The target is an HTH Crp-type domain-containing protein from Listeria grayi. Its site is a broad, mostly helical surface, bordered by strands and loops, where hydrophobic patches lie among polar side chains. The binder is a nanobody of 118 residues.

Target sequence: MMKMKKTLMTNKPLAKQEYYQINKNQAFFHKGSFYILSGIIVCLYKEQFIAAYQAGDTFFMDEDIIPNLTFVAKRDTHLIASEAYMIEEKRNQLIHQFFNQLSSRLVNYSYRTEERITALFFTLGCQIGEVKNNSCTIPSIFTQKELASFTNVTREYYNALYKKWKDEAVITYSKKNWILNNWTSWVARHQM

Starting nanobody: QVQLQESGGGLVQAGGSLRLSCAASGTIFNILPMGWYRQAPGKEREFVATILSRGNTVYADSVKGRFTISRDNAKNTVYLQMNSLKPEDTAVYYCAVNLTGYPGNSYWGQGTQVTVSS

Computed backbone of the complex, before any changes:
Amino acid sequence: MMKMKKTLMTNKPLAKQEYYQINKNQAFFHKGSFYILSGIIVCLYKEQFIAAYQAGDTFFMDEDIIPNLTFVAKRDTHLIASEAYMIEEKRNQLIHQFFNQLSSRLVNYSYRTEERITALFFTLGCQIGEVKNNSCTIPSIFTQKELASFTNVTREYYNALYKKWKDEAVITYSKKNWILNNWTSWVARHQM
Amino acid sequence: QVQLQESGGGLVQAGGSLRLSCAASGTIFNILPMGWYRQAPGKEREFVATILSRGNTVYADSVKGRFTISRDNAKNTVYLQMNSLKPEDTAVYYCAVNLTGYPGNSYWGQGTQVTVSS
């Protein structure tokens, strides 16, 4: 089944104080805007990475505006419904920000092969990373197969590049985290 | 829809201090890099400082130890405290925000002039 239709979702935002607990790897299918109290949610478009969200972030789901999105918890996640999507100005800002994320993915596919991968890690660092001592720590929430798919490279190419980066201490892996060393250089390379 | 307004620039003597502010209009919903860049006449725009919403900071070597970036997420405002100013710090200072975390997708302010006299 290439798509999942959620015809039972309501058009109205969820009431304030509506609380959701989502287990790791569970998909979330409720119309409205949601604030993350704890955990990690990723947004996929037809299984391709769009954005990751962590505690303190807000995301929205509206299949009538943007179909084929899937929101998946990558950790046990707690959400609370937000009234932002009921407020026209805030709804428009959420939608505009999301369209910028979509268009940025299109631009990413025009990069040279290695740059597609460094841009993905930089983006994950910005969205869900924690910087300390000039290193950015990212939870390891994707497999090598997924990371290769998101960047349109073979798994073999990804593995070869990762080995090179590990040998050069560009990226290290520890305690289920990717650690991007010398974050200053990542910021300079990717020109925010 | 997001617009940035810098303020706090001006003329200051070497060794002096200035505090720049950048207020973003509209709601910023997610963890986003925000920062300061500067451009001196005849030179390319250069990175000064970046802060993530979790308070992680990155500085250019030329300003490390003298400049401090901070942010107030409730006001969607980022600050640059500039101490021990030198004539070489003279530039137009631009605020930037990246609304997506993706490279090269930043909104820019119109800039504020900082002039450091000897």
């Amino acid at each position: 089944m290439m798509k999942m239709k959620k015809t039972l979702m309501t058009n109205k935002p969820l009431a304030k104080q509506e609380y959701y607990q989502i287990n790791k790897n569970q998909a979330f299918f409720h119309k409205g805007s949601f604030y993350i109290l704890s955990g990690i949610i990723v947004c996929l478009y037809k299984e391709q990475f769009i954005a990751a969200y962590q505690a303190g972030d807000t995301f929205f789901m509206d299949e009538d505006i943007i179909p084929n999105l899937t929101f998946v918890a990558k950790r046990d996640t707690h959400l609370i419904a937000s009234e932002a999507y009921m407020i026209e100005e805030k709804r428009n800002q959420l939608i505009h920000q999301f369209f910028n994320q979509l268009s940025s993915r299109l631009v990413n596919y025009s990069y040279r092969t290695e740059e597609r991968i460094t841009a993905l890690f930089f983006t994950l660092g910005c969205q869900i990373g924690e910087v300390k001592n000039n290193s950015c720590t990212i939870p390891s929430i994707f497999t090598q197969k997924e990371l290769a798919s998101f960047t349109n490279v073979t798994r073999e190419y990804y593995n070869a590049l990762y080995k090179k980066w590990k040998d050069e201490a560009v990226i290290t892996y520890s305690k289920k985290n990717w650690i991007l060393n010398n974050w200053t250089s990542w910021v300079a390379r990717h020109q925010m | 829809q997001v617009q940035l307004q810098e303020s706090g620039g001006g003329l200051v003597q070497a060794g002096g201090s200035l505090r720049l502010s950048c207020a973003a209009s509209g709601t910023i919903f997610n963890i986003l890099p925000m920062g300061w860049y500067r451009q001196a006449p005849g030179k390319e725009r250069e990175f000064v400082a970046t802060i993530l919403s979790r308070g992680n900071t990155v500085y250019a070597d030329s300003v490390k130890g003298r400049f401090t970036i901070s942010r107030d997420n409730a006001k969607n405002t980022v600050y640059l405290q500039m101490n021990s100013l030198k004539p070489e710090d003279t530039a137009v200072y631009y605020c930037a925000v990246n609304l997506t975390g993706y490279p090269g997708n930043s909104y820019w302010g119109q800039g504020t002039q900082v002039t450091v006299s000897s």

All structures and outcomes here come from computation, and no affinity has been measured. Numbering runs sequentially along each chain, without an antibody scheme, and residues belong to the nanobody unless marked as the target's.

In the starting model, F29 of CDR1 lies against target T58, A84, K90, Q93 and L94. CDR2 meets target Q54, V131 and T184. In CDR3, Y102 rests against target Q101, S104, R105 and T123, and P103 against target A119, F122 and H190. Each step makes one or more swaps in the best design so far, called the reference, and is compared with it.

The first step swaps G to L at position 104, in CDR3, and predicted affinity decreases sharply. The glycine forms a hydrogen bond with target Q191, backbone to backbone. The leucine variant cannot be placed reliably on the target, so its contacts are unknown. Leucine may disturb the loop's shape, and glycine stays.

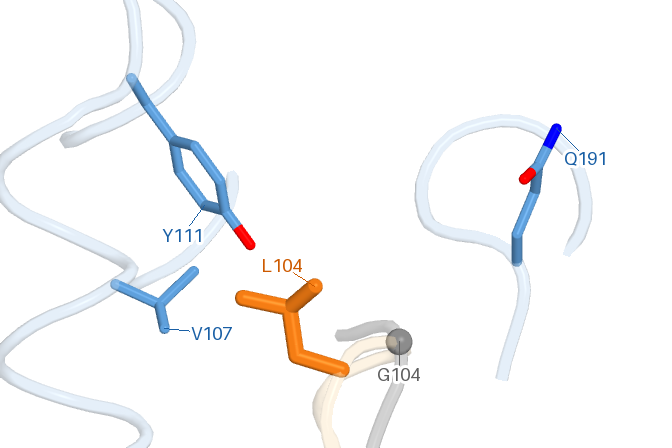
G to L at position 104, overlaid on the earlier pose, with the old side chain gray, the new one orange, and target V107, Y111 and Q191 blue. Here and below, any dashes link polar atoms that lie close in one sampled model; the description keeps to bonds found in a majority of the models.

Swapping N to V at position 56, in CDR2, gives a much poorer predicted binder. The asparagine lies against target V131 and hydrogen-bonds to its backbone. Valine's side chain cannot make such a bond, a plausible cause, though there is no dependable model of the variant complex to confirm it.

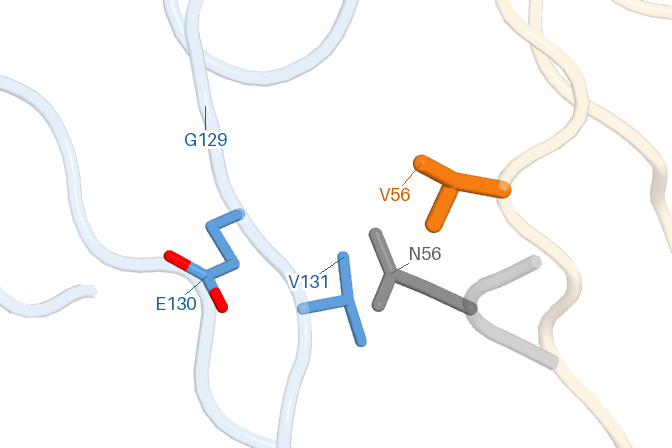
N to V at position 56, beside target G129, E130 and V131.

With L to A at position 32, in CDR1, predicted affinity increases. Leucine only grazes target Q97, and alanine has no lasting contact. Nearby, I31 gains contact with target G56, while F29 leaves target A84 and N30 loses its hydrogen bond to target T58. The benefit may therefore come indirectly, from the loop resettling. This variant becomes the reference.

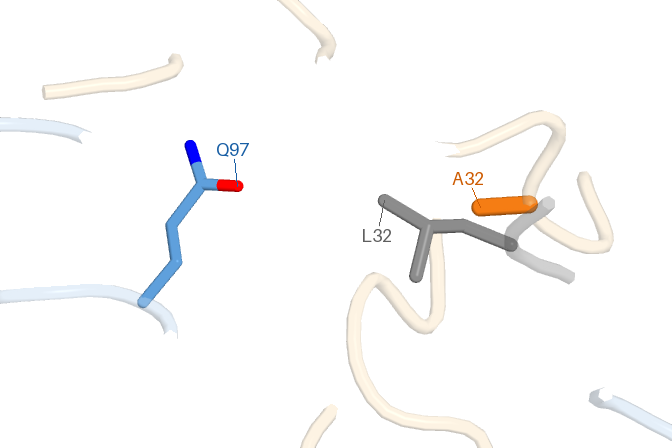
L to A at position 32, with target Q97.

The next step combines S to G at position 53, V to H at position 58 and P to R at position 103, and the variant is predicted to bind far more weakly. In the reference, S53 hydrogen-bonds to target Q54, V58 touches target W183 and T184, and P103 covers the largely nonpolar patch at target A119 and F122. No credible arrangement emerges afterward. A charged arginine could suit that patch poorly, but no single swap can be blamed.

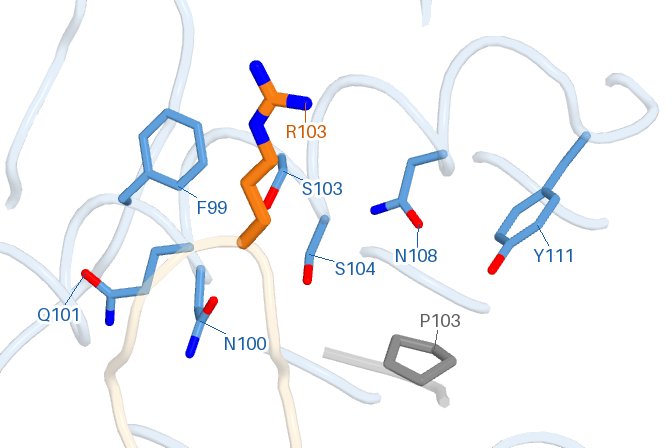
P to R at position 103, overlaid on the earlier pose, with target residues including N100, S104, N108 and Y111.

T to V at position 100, in CDR3, makes a much poorer predicted binder. Threonine sits against target N100 and Q101, with its backbone bonded to target Q127. Valine instead meets target S103 and S104 as the nanobody shifts, and F29 loses its hold on target T58. The two side chains are similar in shape, which suggests that the hydroxyl matters in these polar surroundings.

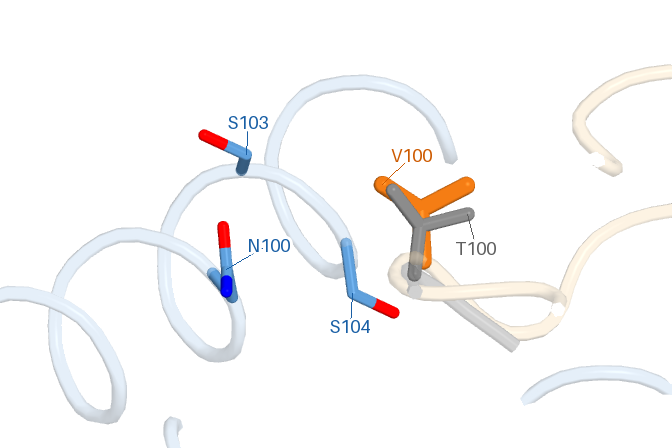
T to V at position 100, with the old binder overlaid on the new pose, near target N100, S103 and S104.

After Y to D at position 102, predicted affinity decreases steeply. Tyrosine lays its ring among target Q101, S104, R105 and T123 and hydrogen-bonds to the backbone of target I50. The variant's placement is uncertain, but a short, charged aspartate probably can neither fill that space nor reach that backbone.

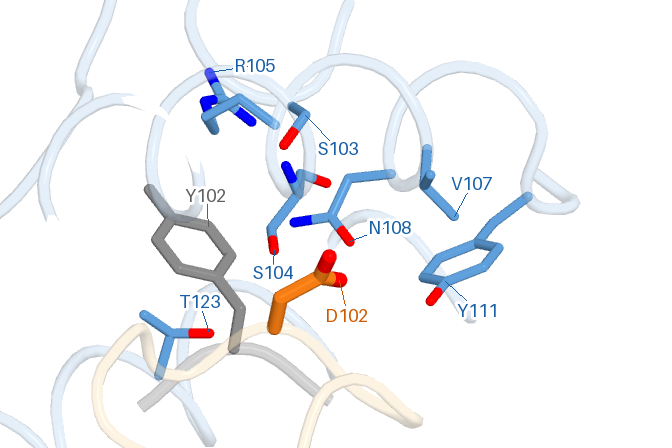
Y to D at position 102, overlaid on the earlier pose, with target residues including S104, R105 and T123.

F to Y at position 29 leaves predicted affinity about the same. The ring still lies against target T58, K90, Q93 and L94, and its new hydroxyl bonds to the backbone of target K90. Neighboring contacts with target G56 and D57 disappear, perhaps offsetting the gain. The reference keeps phenylalanine.

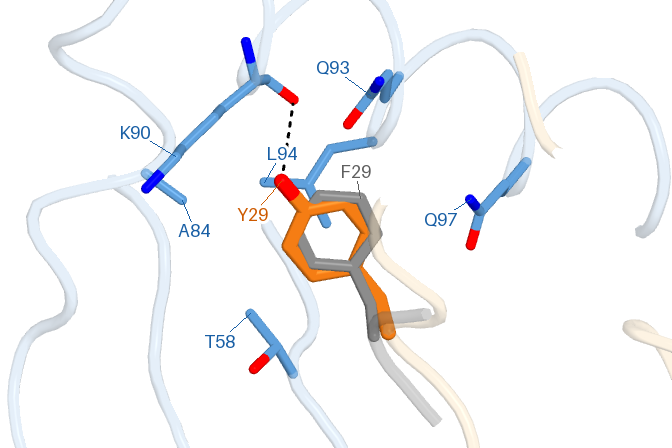
F to Y at position 29, among target T58, A84, K90, Q93, L94 and Q97.

With T to Y at position 50, in CDR2, the nanobody is predicted to bind about as tightly as before. Threonine hardly reaches target V187, whereas tyrosine rests on target V187 and Q191 and hydrogen-bonds to the latter. A new hydrogen bond often just replaces one to water, which may apply here. The swap is not kept.

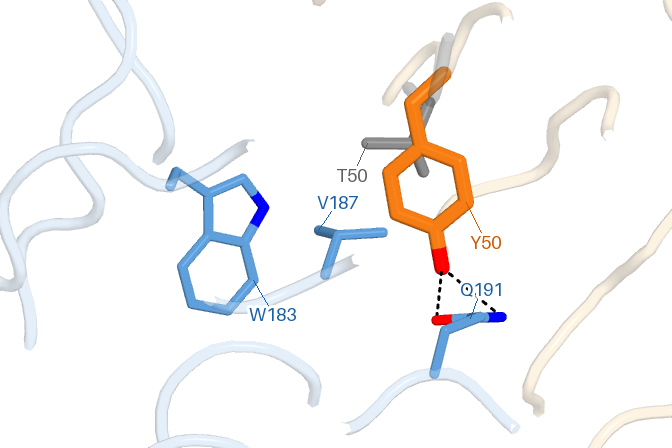
T to Y at position 50, with target W183, V187 and Q191.

G to V at position 101 yields a poorer predicted binder. The glycine backbone bonds to target T123. Valine touches target F122, its backbone bonds to target H190 instead, and the nanobody moves, separating F29 from target T58. The original arrangement seems to lack room for a branched side chain.

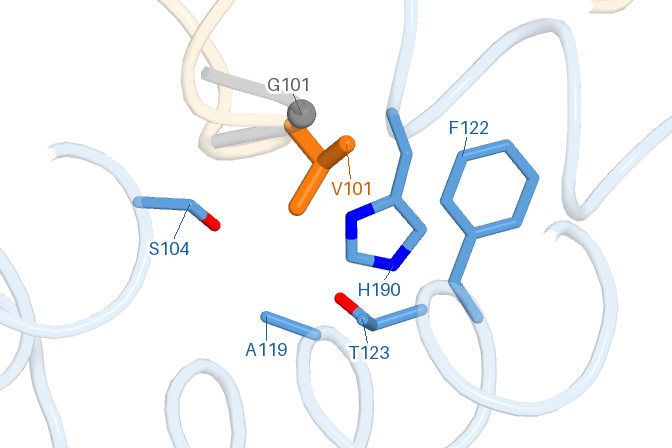
G to V at position 101, with the old binder overlaid on the new pose, near target F122, T123 and H190.

Swapping P to L at position 33, in CDR1, gives a much better predicted binder. Proline contacts target C126, while leucine reaches target Q191. Farther along the loop, T27 trades a hydrogen bond to target Q93 for close contact with target Q93 and H96 and a backbone hydrogen bond to the latter. Removing proline's backbone constraint may let CDR1 fit better overall, despite some lost contacts. This variant is the new reference.

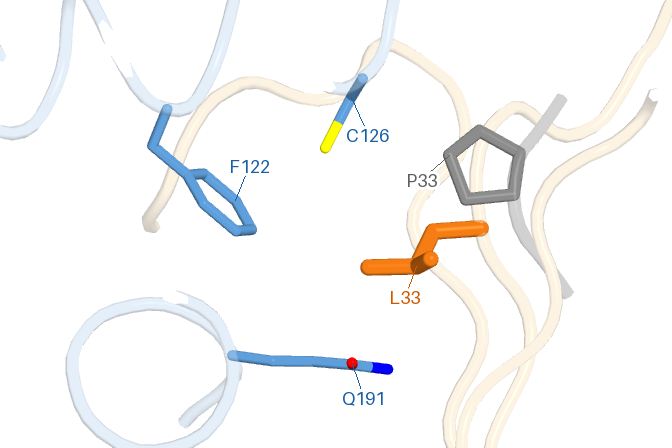
P to L at position 33, with target F122, C126 and Q191.

The next step makes N to F at position 30, R to M at position 54 and T to Y at position 100, and predicted affinity decreases. Position 30 scarcely meets the target in either form. Methionine loses arginine's hydrogen bond to the backbone of target G129 and most of its contact with target Q54. Y100 keeps threonine's contacts and adds target Q97, but T27 and F29 give up some of theirs. The effects cannot be separated, and all three swaps are dropped.

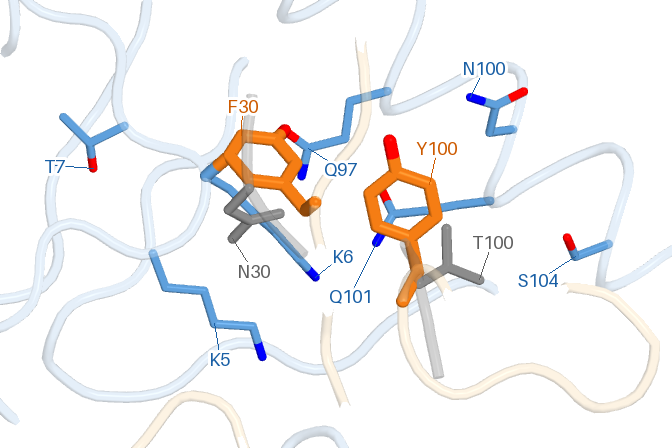
T to Y at position 100 and N to F at position 30, with target residues including K5, Q97, N100 and Q101.

R to K at position 54 makes little difference to predicted affinity. Lysine stays against target Q54 and hydrogen-bonds to it, in place of arginine's bond to target G129. Either long, positive side chain appears to serve, and arginine remains.

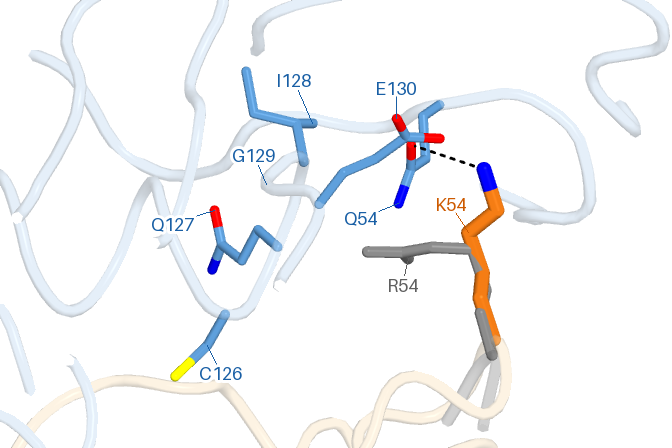
R to K at position 54, with target Q54 and C126 through E130.

Together, F to W at position 29, A to L at position 32 and Y to F at position 59 give a design predicted to bind more tightly. Tryptophan keeps phenylalanine's partners and extends to target A84 and Q97. The restored L32 now lies against target C126 and Q127, while position 59 only brushes target T184 before and after. Fuller CDR1 packing is a likely explanation, though no swap is isolated. Leucine's different contacts this time suggest that its role depends on its neighbors. All three swaps enter the reference.

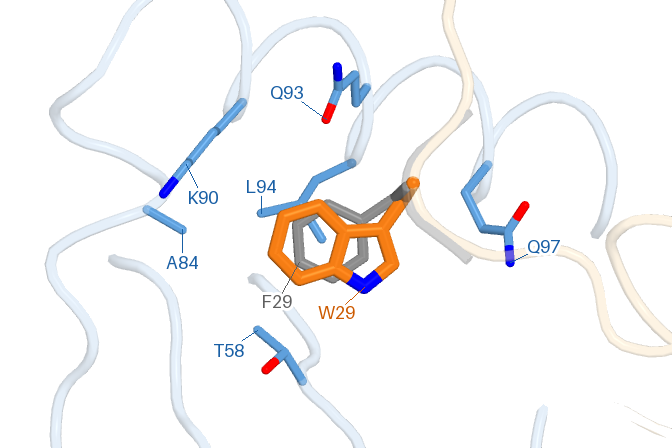
F to W at position 29, among target T58, A84, K90, Q93, L94 and Q97.

Combining V to L at position 58, P to Y at position 103 and G to I at position 104 produces a poorer predicted binder. L58 trades target V187 for target N134 and W183. Y103 covers proline's patch and bonds to target E115, but loses the backbone hydrogen bonds to target N108 and Y111. I104 presses on target S104 and V107, where glycine made only glancing contacts. Larger residues can thus be accommodated, possibly at a cost to loop geometry, but the responsible swap is unknown.

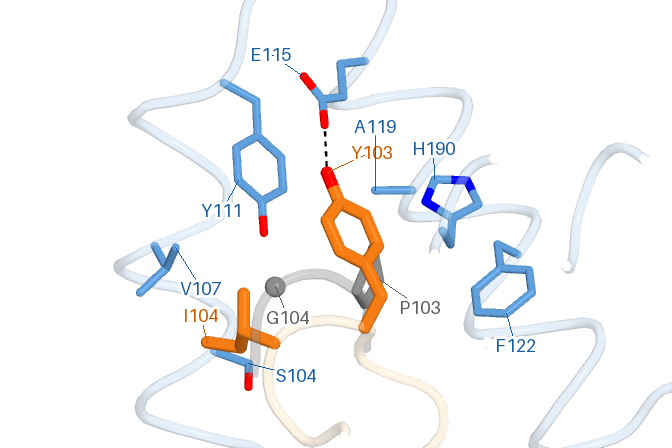
P to Y at position 103 and G to I at position 104, with target residues including V107, Y111, E115 and F122.

With L to W at position 99, in CDR3, the variant is predicted to bind more weakly. Leucine skims target H96, Q97 and N100. Tryptophan makes firmer contact with the last two, but T27 loses its contacts with target N92 and Q93 and its backbone bond to target H96. The bulky ring may displace CDR1 from this helix.

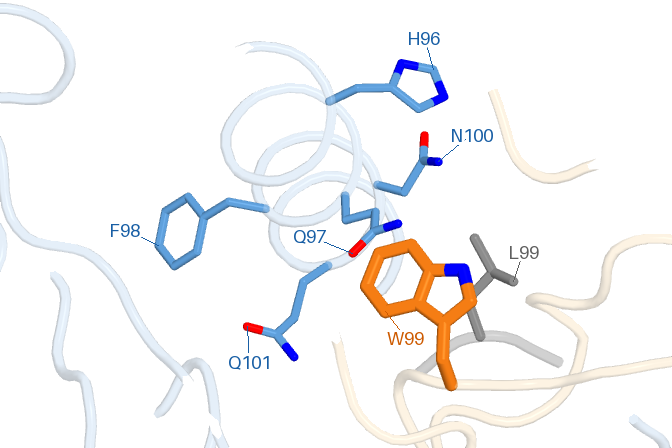
L to W at position 99, near target H96, Q97, N100 and Q101.

After L to F at position 52, in CDR2, predicted affinity is essentially unchanged. Leucine has no persistent target contact, while phenylalanine reaches target C126 and W183. The contacts do not explain why this brings no gain, and the reference stands.

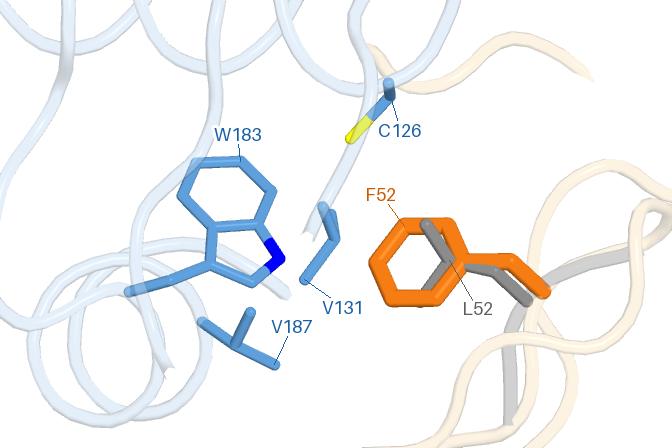
L to F at position 52, with target C126, V131, W183 and V187.

The best design, a much better predicted binder than the start, carries F to W at position 29, P to L at position 33 and Y to F at position 59. Position 32 has returned to leucine.

Final nanobody: QVQLQESGGGLVQAGGSLRLSCAASGTIWNILLMGWYRQAPGKEREFVATILSRGNTVFADSVKGRFTISRDNAKNTVYLQMNSLKPEDTAVYYCAVNLTGYPGNSYWGQGTQVTVSS

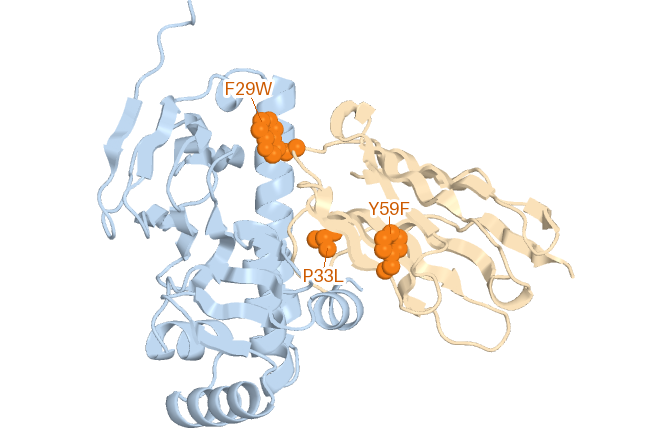
The final complex, with the target pale blue, the nanobody pale orange, and side chains that differ from the start as orange spheres.

Against this target, the predictions favor an aromatic ring at position 29, beside target K90, Q93 and L94, and leucine over proline at position 33, with T27 left able to reach the helix around target H96. The choice at position 32 appears to depend on the surrounding loop. In CDR3 they favor a small polar threonine at 100, glycine at 101 and tyrosine at 102, followed by glycine at 104. Proline at 103 also looks preferable, though it is replaced only in combined swaps. In CDR2 they favor asparagine at 56 for the backbone of target V131 and accept arginine or lysine at 54, while V58 and framework F47 cover the helix around target V187.

The swaps to avoid are those that add bulk at 99, 101 or 104, put valine at 56 or 100, or replace the ring at 102 with a short acid. Larger aromatics at 50 and 52 are tolerated without predicted benefit, so a new contact is best judged by what happens to the whole interface.